The binder covered a largely helical surface on a type II toxin-antitoxin system RelE/ParE family toxin from Alteromonadaceae. Small side chains lay between acidic ones along this surface, and neighboring loops added a hydrophobic patch and further negative charge.

Target sequence: MLPIHIQVKAKDDLKKILMHSVEEWGLERAERYYDDLTAGIASIADNPQIGFARDDIKAGYRQLAVEKHAVFYRVTKSKIHIIRILHERMLKSGHL

Starting design, a 112-residue nanobody: EVQLVESGGGLVQAGGSLRLSCVASGITIERHYMAWYRQPPGNERDWVATIHRTRTYYADSVKGRFTVSRDNAKNTLYLQMNSLEPEDTATYYCWDHRNHIWGQGTLVTVSS

Predicted complex (target, then binder):
């Protein structure tokens, strides 16, 4: 299994998602959603082909849909890079 | 105490269909990343499909032919396999990502 590296922007994305989710749903539900996201990221290591190709954004990019968010990643020979984690509605706005 | 038990494998003609079941006990799988893998004779275990909550994910080789689903009331994972081909011959395993647990497997043989 290739190691996962979460880039700085993706770490920030996770923090914002947790903070907003707590505000919207409360701590308990927000923690469950956060667990769903981080489990989805971990599952990429089990099978890097689980997401679909997004070479249209940048060569080598892949996207995994987890609930209301998209996890953008790329796979190298040595590791899996988690690039961004964006709400699905933000995909039209070019936040990558 | 945590256990995954597959069933539904067997011998089927090319073009046929089978439905595999994976019954979980000792855990509740509703929110887990649950997967099907397969191991062809003499080969490594390959990913087939994953289900998490409302989302499903498929290997390119089975997309459009296989459907993964879950019955939360029965705590059971399913794999509906249609348009089977000889290369689908393998032992099929159920996998729970959260607990890192495999089932014992069920053999599917597709004859031409």
């Amino acid at each position: 299994m290739l190691p996962i590296h979460i880039q700085v922007k993706a770490k920030d994305d996770l923090k914002k998602i947790l903070m907003h989710s707590v505000e919207e749903w409360g701590l308990e539900r927000a923690e469950r959603y956060y667990d769903d996201l981080t489990a989805g990221i971990a599952s990429i290591a089990d099978n890097p082909q689980i997401g679909f190709a997004r070479d249209d954004i940048k060569a080598g990019y892949r996207q995994l849909a987890v609930e209301k968010h998209a996890v953008f990643y790329r796979v190298t020979k040595s590791k899996i890079h988690i690039i961004r984690i964006l709400h699905e509605r933000m995909l039209k706005s070019g936040h990558l | 105490e945590v256990q995954l038990v597959e069933s539904g494998g067997g011998l089927v003609q090319a073009g046929g269909s089978l439905r595999l079941s994976c019954v979980a006990s000792g855990i509740t799988i509703e929110r887990h990343y649950m997967a099907w893998y397969r191991q062809p004779p003499g080969n490594e275990r390959d990913w087939v499909a994953t289900i998490h909550r409302t989302r499903t994910y498929y290997a390119d080789s089975v997309k459009g032919r296989f459907t993964v689903s879950r019955d939360n009331a029965k705590n059971t994972l399913y794999l509906q396999m249609n348009s089977l081909e000889p290369e689908d011959t393998a032992t099929y395993y159920c996998w729970d990502h959260r607990n890192h647990i495999w089932g014992q497997g069920t053999l599917v043989t597709v004859s031409s």

All structures and binding effects described here came from computation rather than measurement. Residues are numbered sequentially along each chain, not by an antibody scheme.

The nanobody used its three binding loops, CDR1 to CDR3, and part of its framework. These covered the target's small residues A39, G40 and S43, its acidic D36, D46 and E67, and its hydrophobic I50. Each mutation was made in the best design so far, the incumbent, and compared with it.

## Trial 1: R53N

In CDR2, R53 formed salt bridges with target D36 and E67. Variant R53N was predicted to behave as a compromised binder and was dropped. The shorter, neutral asparagine made no lasting contact, suggesting that it could not span the gap to these acids.

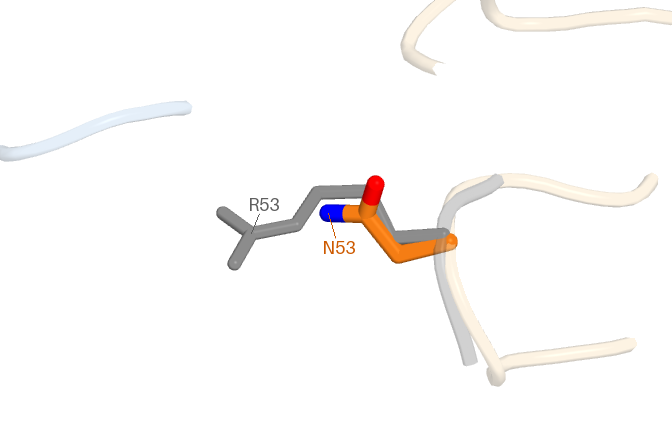
R53N, with the old binder overlaid on the new pose, the old side chain gray and the new orange; target residues, blue in other close-ups, are too distant to appear. Only one of the repeated predictions is pictured each time, with dashes for its possible hydrogen bonds; the text goes by what most predictions agree on, which may be fewer bonds.

## Trial 2: Y57I

Y57 in CDR2 lay against target I50 and L64 and hydrogen-bonded to the backbone of target A65. The predicted consequence of Y57I was that binding worsened greatly, so tyrosine stayed. No reliable pose emerged, perhaps because this design depended on the ring's packing and its hydroxyl.

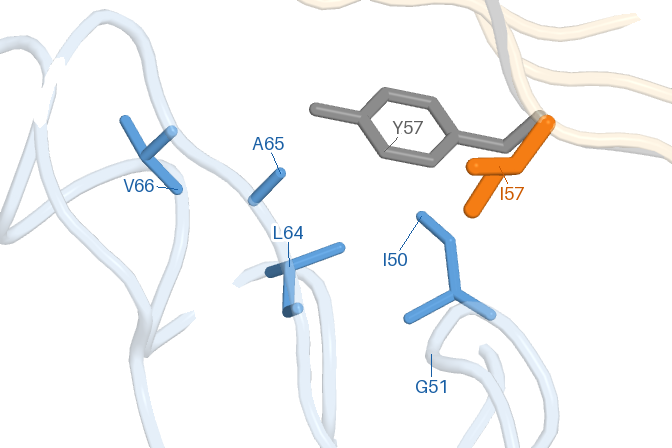
Y57I overlaid on the earlier pose, with target I50, G51, L64, A65 and V66.

## Trial 3: R31D

R31 in CDR1 formed a salt bridge with target D36 and, despite their like charges, touched target R32 and hydrogen-bonded to its backbone. Modelled binding was greatly diminished by R31D, which was rejected. The binder could not be placed with confidence, plausibly because aspartate turned an attraction to D36 into repulsion.

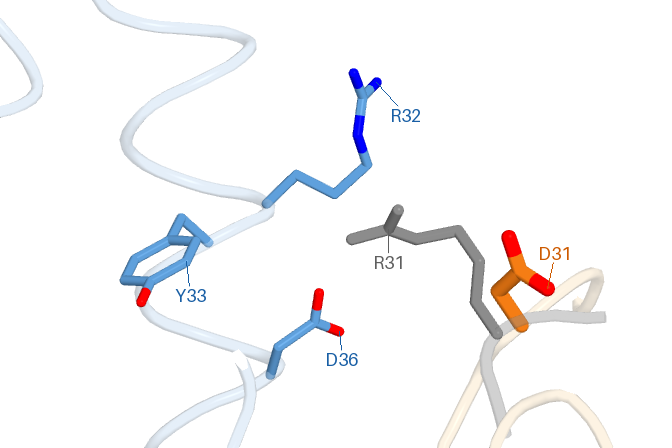
R31D beside target R32, Y33 and D36.

## Trial 4: H100R

H100 in CDR3 had no persistent contact with the target. Variant H100R was predicted to behave as an improved binder and became the incumbent. Arginine formed a salt bridge with target D46 and rested against target M1. Binder H97 also gained packing against D46, while binder R31 lost its backbone hydrogen bond. The longer, positive side chain probably helped by reaching an acid that histidine had missed.

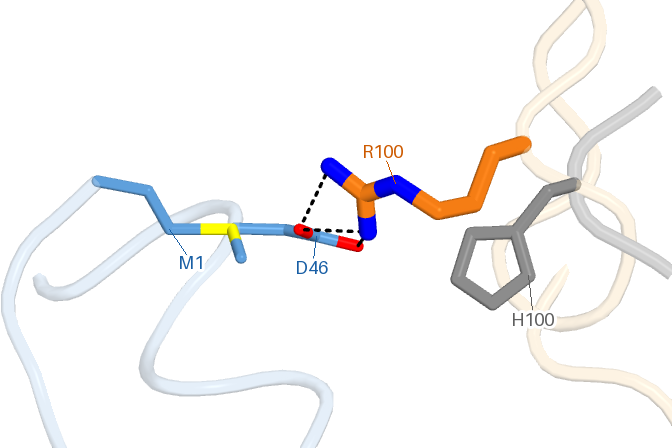
H100R beside target M1 and D46.

## Trial 5: R98H

R98, also in CDR3, had no regular partner on the target. The computed consequence of R98H was that binding improved, and the incumbent now carried both H100R and R98H. Histidine only grazed target A39, too little contact to explain the gain.

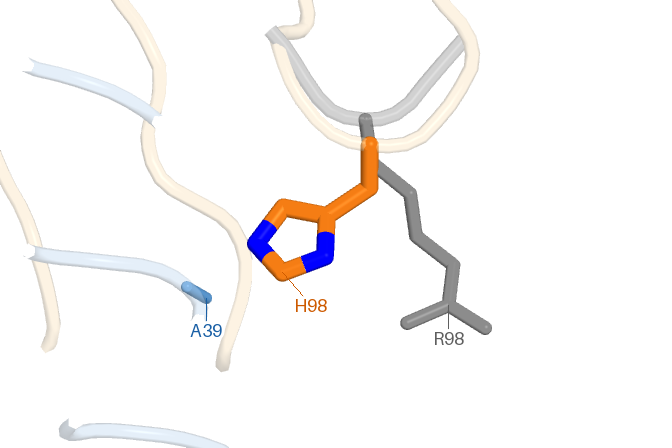
R98H beside target A39.

## Trial 6: H52Y

H52 in CDR2 lay against target D36 and hydrogen-bonded to it. Predicted binding was sharply diminished by H52Y, so histidine was retained. Tyrosine hydrogen-bonded to both target D36 and E67 but lost the packing, suggesting that the larger ring fitted poorly even though it found polar partners.

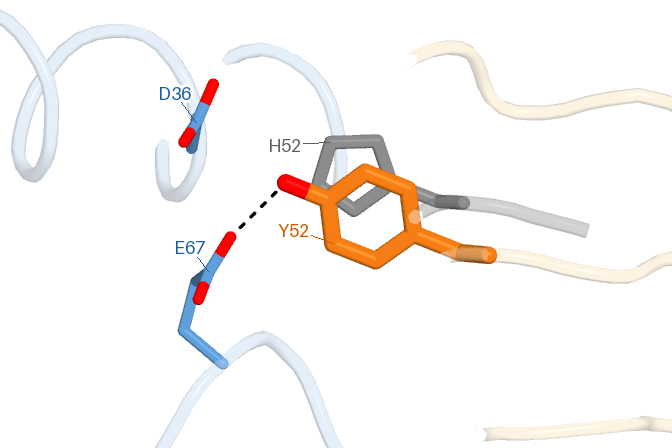
H52Y beside target D36 and E67.

## Trial 7: H97Y

H97 in CDR3 touched target A42, S43 and D46 and hydrogen-bonded to D46. Variant H97Y was modelled as a severely compromised binder and discarded. Its pose was uncertain, but tyrosine may have been too long to preserve the hydrogen bond so close to the helix.

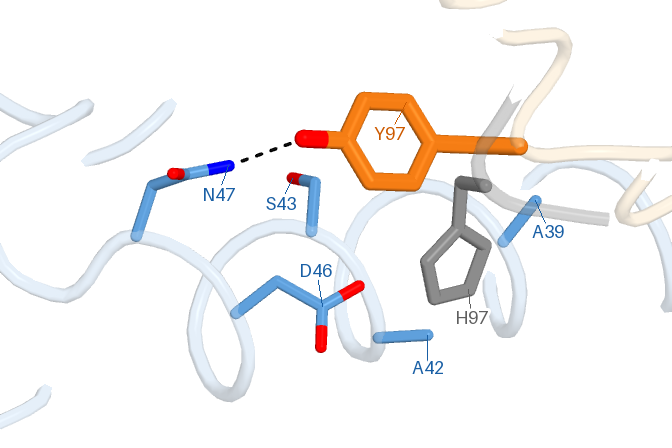
H97Y beside target A39, A42, S43, D46 and N47.

## Trial 8: R53W

In the incumbent, R53 rested against target E67 and formed a salt bridge with it. With R53W, predicted binding worsened, and arginine stayed. Tryptophan still touched E67 but could not pair with its charge, so bulk alone appeared insufficient.

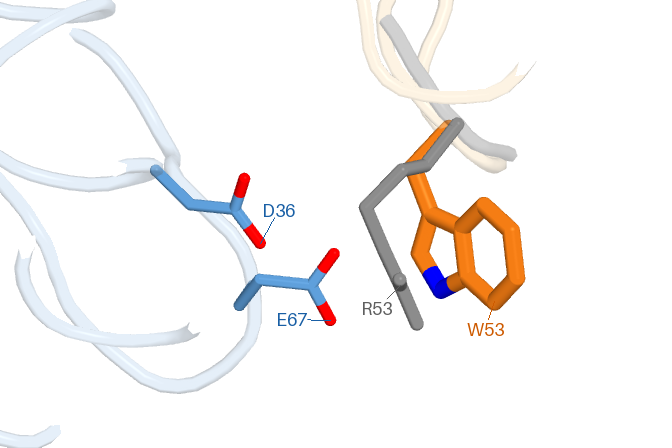
R53W beside target D36 and E67.

## Trial 9: Y33K

The ring of Y33 in CDR1 covered target A39, G40 and S43. Computed binding was greatly diminished by Y33K, which was set aside. No dependable pose was found. Small residues leave a shallow helical surface that suits a broad ring, and a flexible, charged lysine probably covered it poorly.

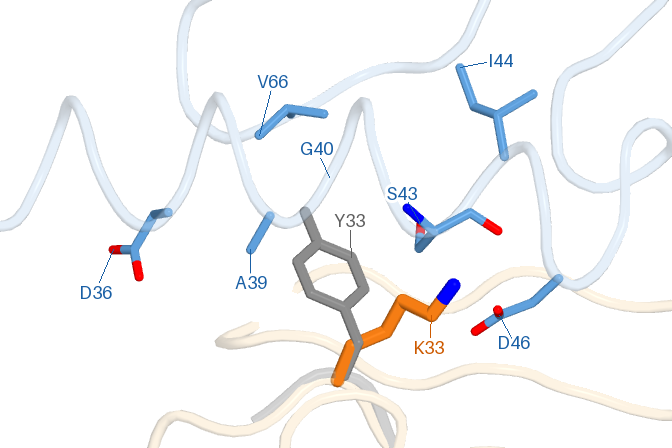
Y33K overlaid on the earlier pose, with target residues including A39, G40 and S43.

## Trial 10: R55V

R55 in CDR2 touched target A65 and hydrogen-bonded to the backbone of target E67. Variant R55V was predicted to be a compromised binder and was not kept. Valine made no sustained contact, and the pose shifted: framework Y37 and W47 engaged target D46, while binder W47 and T50 left target I50. The new contacts apparently did not repay those lost.

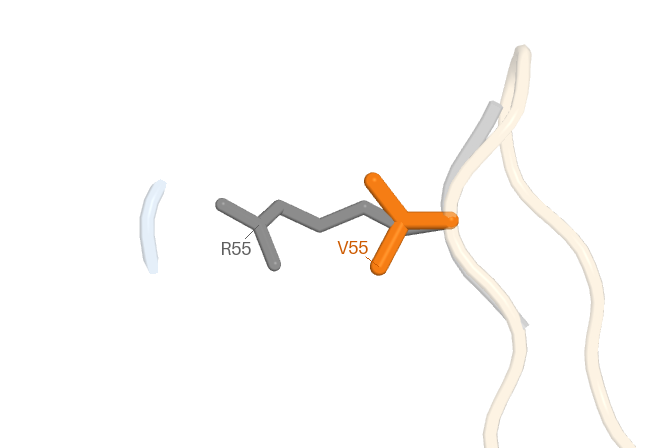
R55V, with the old binder overlaid on the new pose and no target residue near enough to draw.

## Trial 11: R55H

R55H placed histidine where the same arginine had met target A65 and E67. The predicted consequence was that binding worsened, leaving the incumbent unchanged. Histidine kept the backbone hydrogen bond to E67 but lost A65. Taken with the valine result, this suggested that arginine's long chain contributed useful packing.

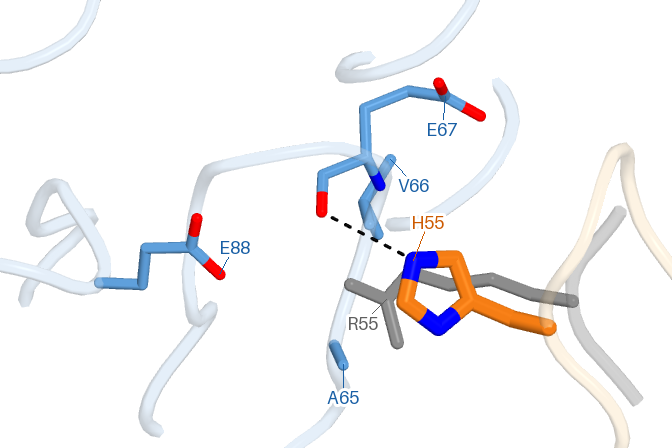
R55H beside target A65, V66, E67 and E88.

## Trial 12: R53K

R53K substituted another positive residue for the arginine paired with target E67. Modelled binding was diminished by it, and it was dropped. Lysine touched E67 and formed salt bridges with both that residue and target D36, although binder Y33 lost contact with target S43. Charge alone therefore did not explain the preference for arginine, whose flat guanidinium group may have mattered.

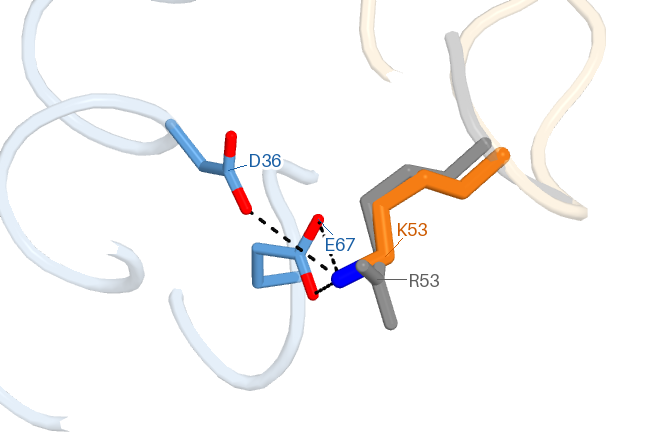
R53K beside target D36 and E67.

## Trial 13: R53P

R53P replaced the same partner of target E67 with proline. The variant was predicted to behave as a severely compromised binder and was rejected. Proline only brushed target D36 and E67. New hydrogen bonds formed elsewhere, but binder Y33, H52 and H97 each lost some packing. Besides removing the charge, proline may have constrained the CDR2 backbone unfavorably.

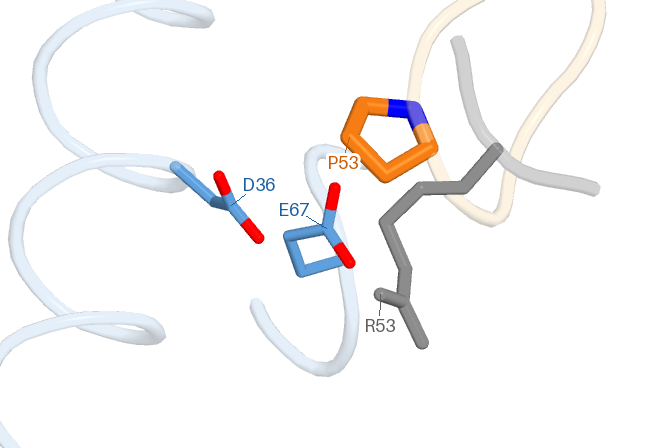
R53P beside target D36 and E67.

## Trial 14: Y33N

Y33N exchanged the ring over target A39, G40 and S43 for a small amide. Computed binding worsened greatly, so tyrosine remained. Asparagine scarcely reached those residues, and the binder shifted, gaining framework contacts with target D46 while losing packing against target I50 and D36. As with lysine, the missing aromatic surface was the likely cause.

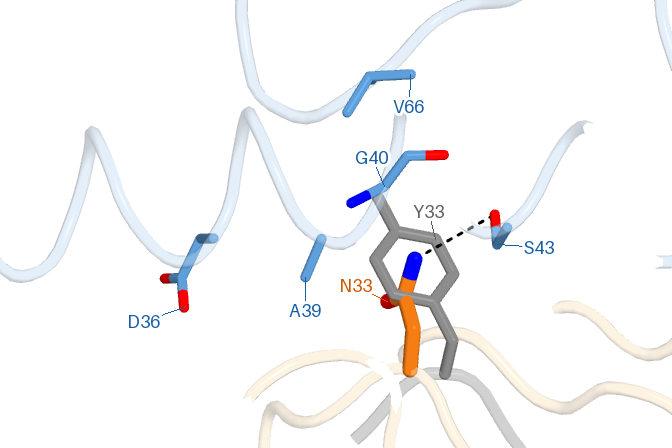
Y33N beside target D36, A39, G40, S43 and V66.

## Trial 15: T50V

T50 in CDR2 touched target I50. Predicted binding was sharply diminished by T50V, which was discarded. The variant had no well-defined pose. Valine resembles threonine in shape but has a methyl in place of the hydroxyl, which suggested that polarity mattered even beside a hydrophobic partner.

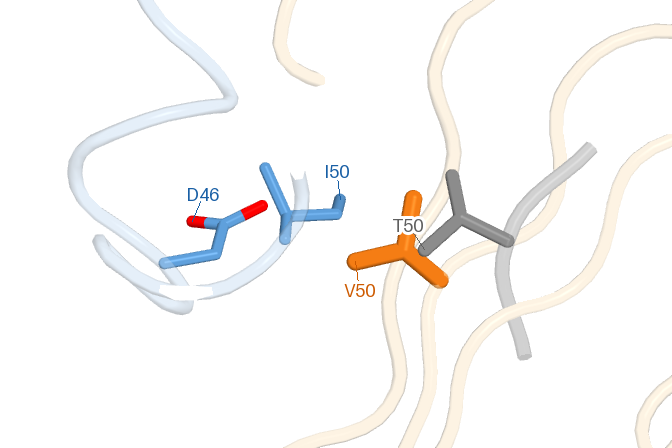
T50V beside target D46 and I50.

## Trial 16: R31K

In the incumbent, R31 paired with target D36 while lying near the positive target R32. Variant R31K was modelled as a compromised binder and was not retained. Lysine held no stable contact, and binder R53 lost its packing against target E67. Together with the aspartate result, this implied a need for arginine's reach and geometry as well as its charge.

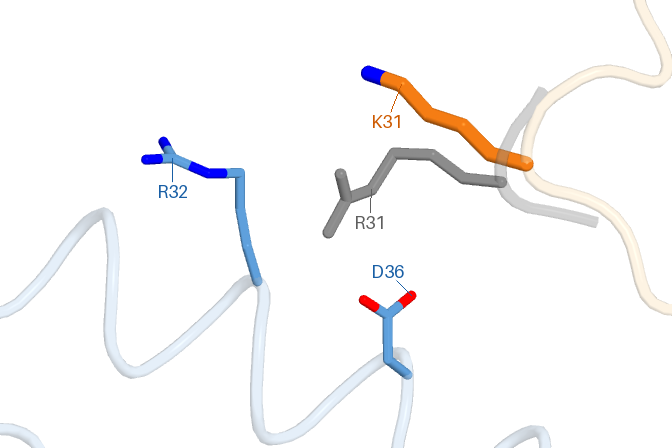
R31K beside target R32 and D36.

## Trial 17: H98F

H98 in CDR3 made only a glancing contact with target A39. With H98F, predicted binding held at about the same level, and the incumbent stayed. Phenylalanine found no lasting partner, so neither ring seemed to contribute much in this pose. Binder R53 lost its salt bridge to target E67, but new hydrogen bonds from binder T54 to that residue may have compensated.

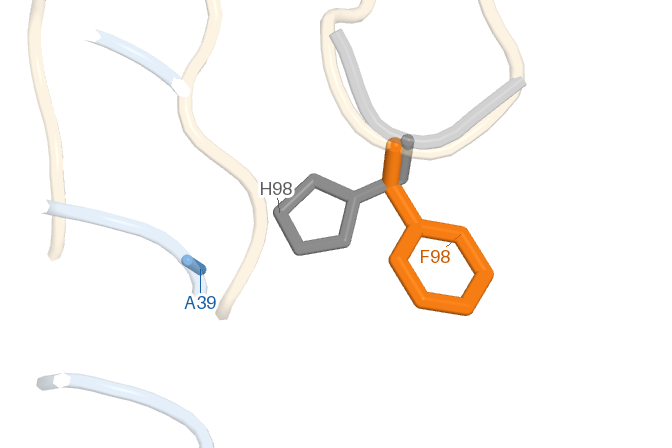
H98F beside target A39.

## Trial 18: T50I

T50I put a larger, nonpolar side chain where the binder's threonine touched target I50. Computed binding was greatly diminished by it, and threonine was kept. The new isoleucine met target S43 instead. Binder Y33 and Y37 gained hydrogen bonds, but binder W47, H52 and R53 lost packing. As with valine, removing the hydroxyl probably hurt, and the added bulk may have disturbed its neighbors.

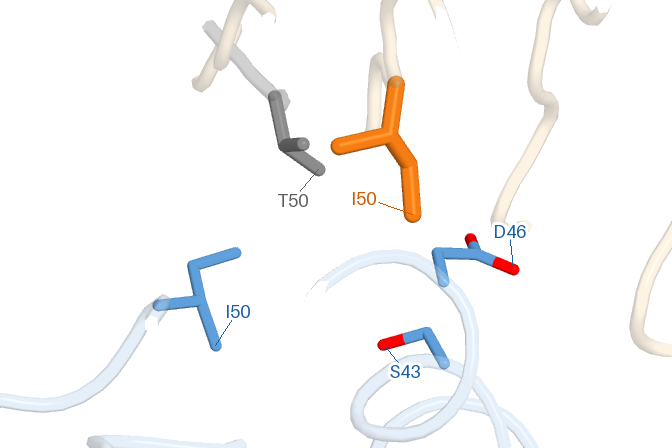
T50I beside target S43, D46 and I50.

## Trial 19: Y57I

Y57I was tried again, now alongside H100R and R98H. The tyrosine still touched target I50 and L64 and hydrogen-bonded to the backbone of target A65. This variant was predicted to behave as an improved binder and became the incumbent.

Isoleucine retained only the contact with target I50, and the pose shifted. Binder Y33 gained a hydrogen bond to target E67, while framework Y37 touched target M1 and hydrogen-bonded to target D46. Binder W47 and T50 left target I50, and binder H52 lost its packing against target D36. Only the two CDR3 mutations distinguished this variant from that of trial 2, so one or both probably made the new arrangement accessible.

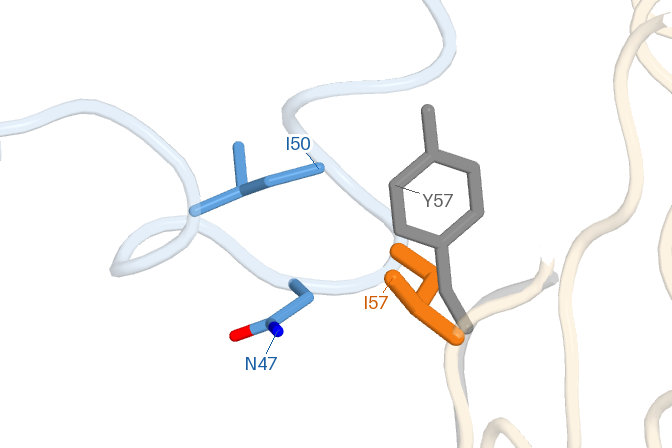
Y57I, with the old binder overlaid on the new pose, beside target N47 and I50.

## What the target favors

The best design combined Y57I, R98H and H100R. It was predicted to bind far better than the starting nanobody, with a confidently modelled interface.

Final sequence: EVQLVESGGGLVQAGGSLRLSCVASGITIERHYMAWYRQPPGNERDWVATIHRTRTIYADSVKGRFTVSRDNAKNTLYLQMNSLEPEDTATYYCWDHHNRIWGQGTLVTVSS

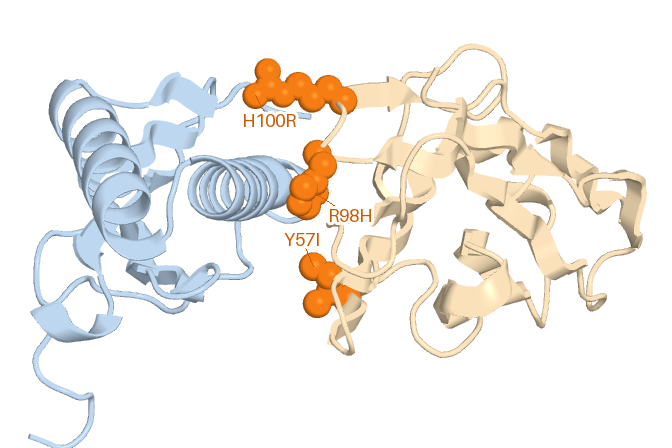
The final complex, with the target pale blue, the binder pale orange and the side chains from Y57I, R98H and H100R as orange spheres.

The predictions favored an aromatic ring at binder position 33, covering target A39, G40 and S43, with histidine at 97 against the same helix. They favored arginine at binder positions 31 and 53, paired with target D36 and E67 respectively, where even lysine fell short. Target D46 became a hub for hydrogen bonds from binder Y37, T50 and H97. Framework W47 lay against target D46 and N47, and framework Y37 and W102 against target M1.

Other preferences depended on context. Isoleucine at binder position 57, against target I50, was favored only after CDR3 had changed. Binder H98, at first marginal, finally touched target D35, D36 and A39 and hydrogen-bonded to D36. Conversely, binder H52, R55 and R100 were preferred when tested but had no steady contacts in the final pose.

The predictions argued against an acid at binder position 31, lysine or asparagine at 33, nonpolar replacements for T50, tyrosine at 52 or 97, proline at 53 and shorter side chains at 55. New hydrogen bonds and salt bridges were not enough in themselves, since several rejected variants gained them. Each preference belonged to the design in which it was tested, so a rejected mutation could merit another trial once the interface had changed.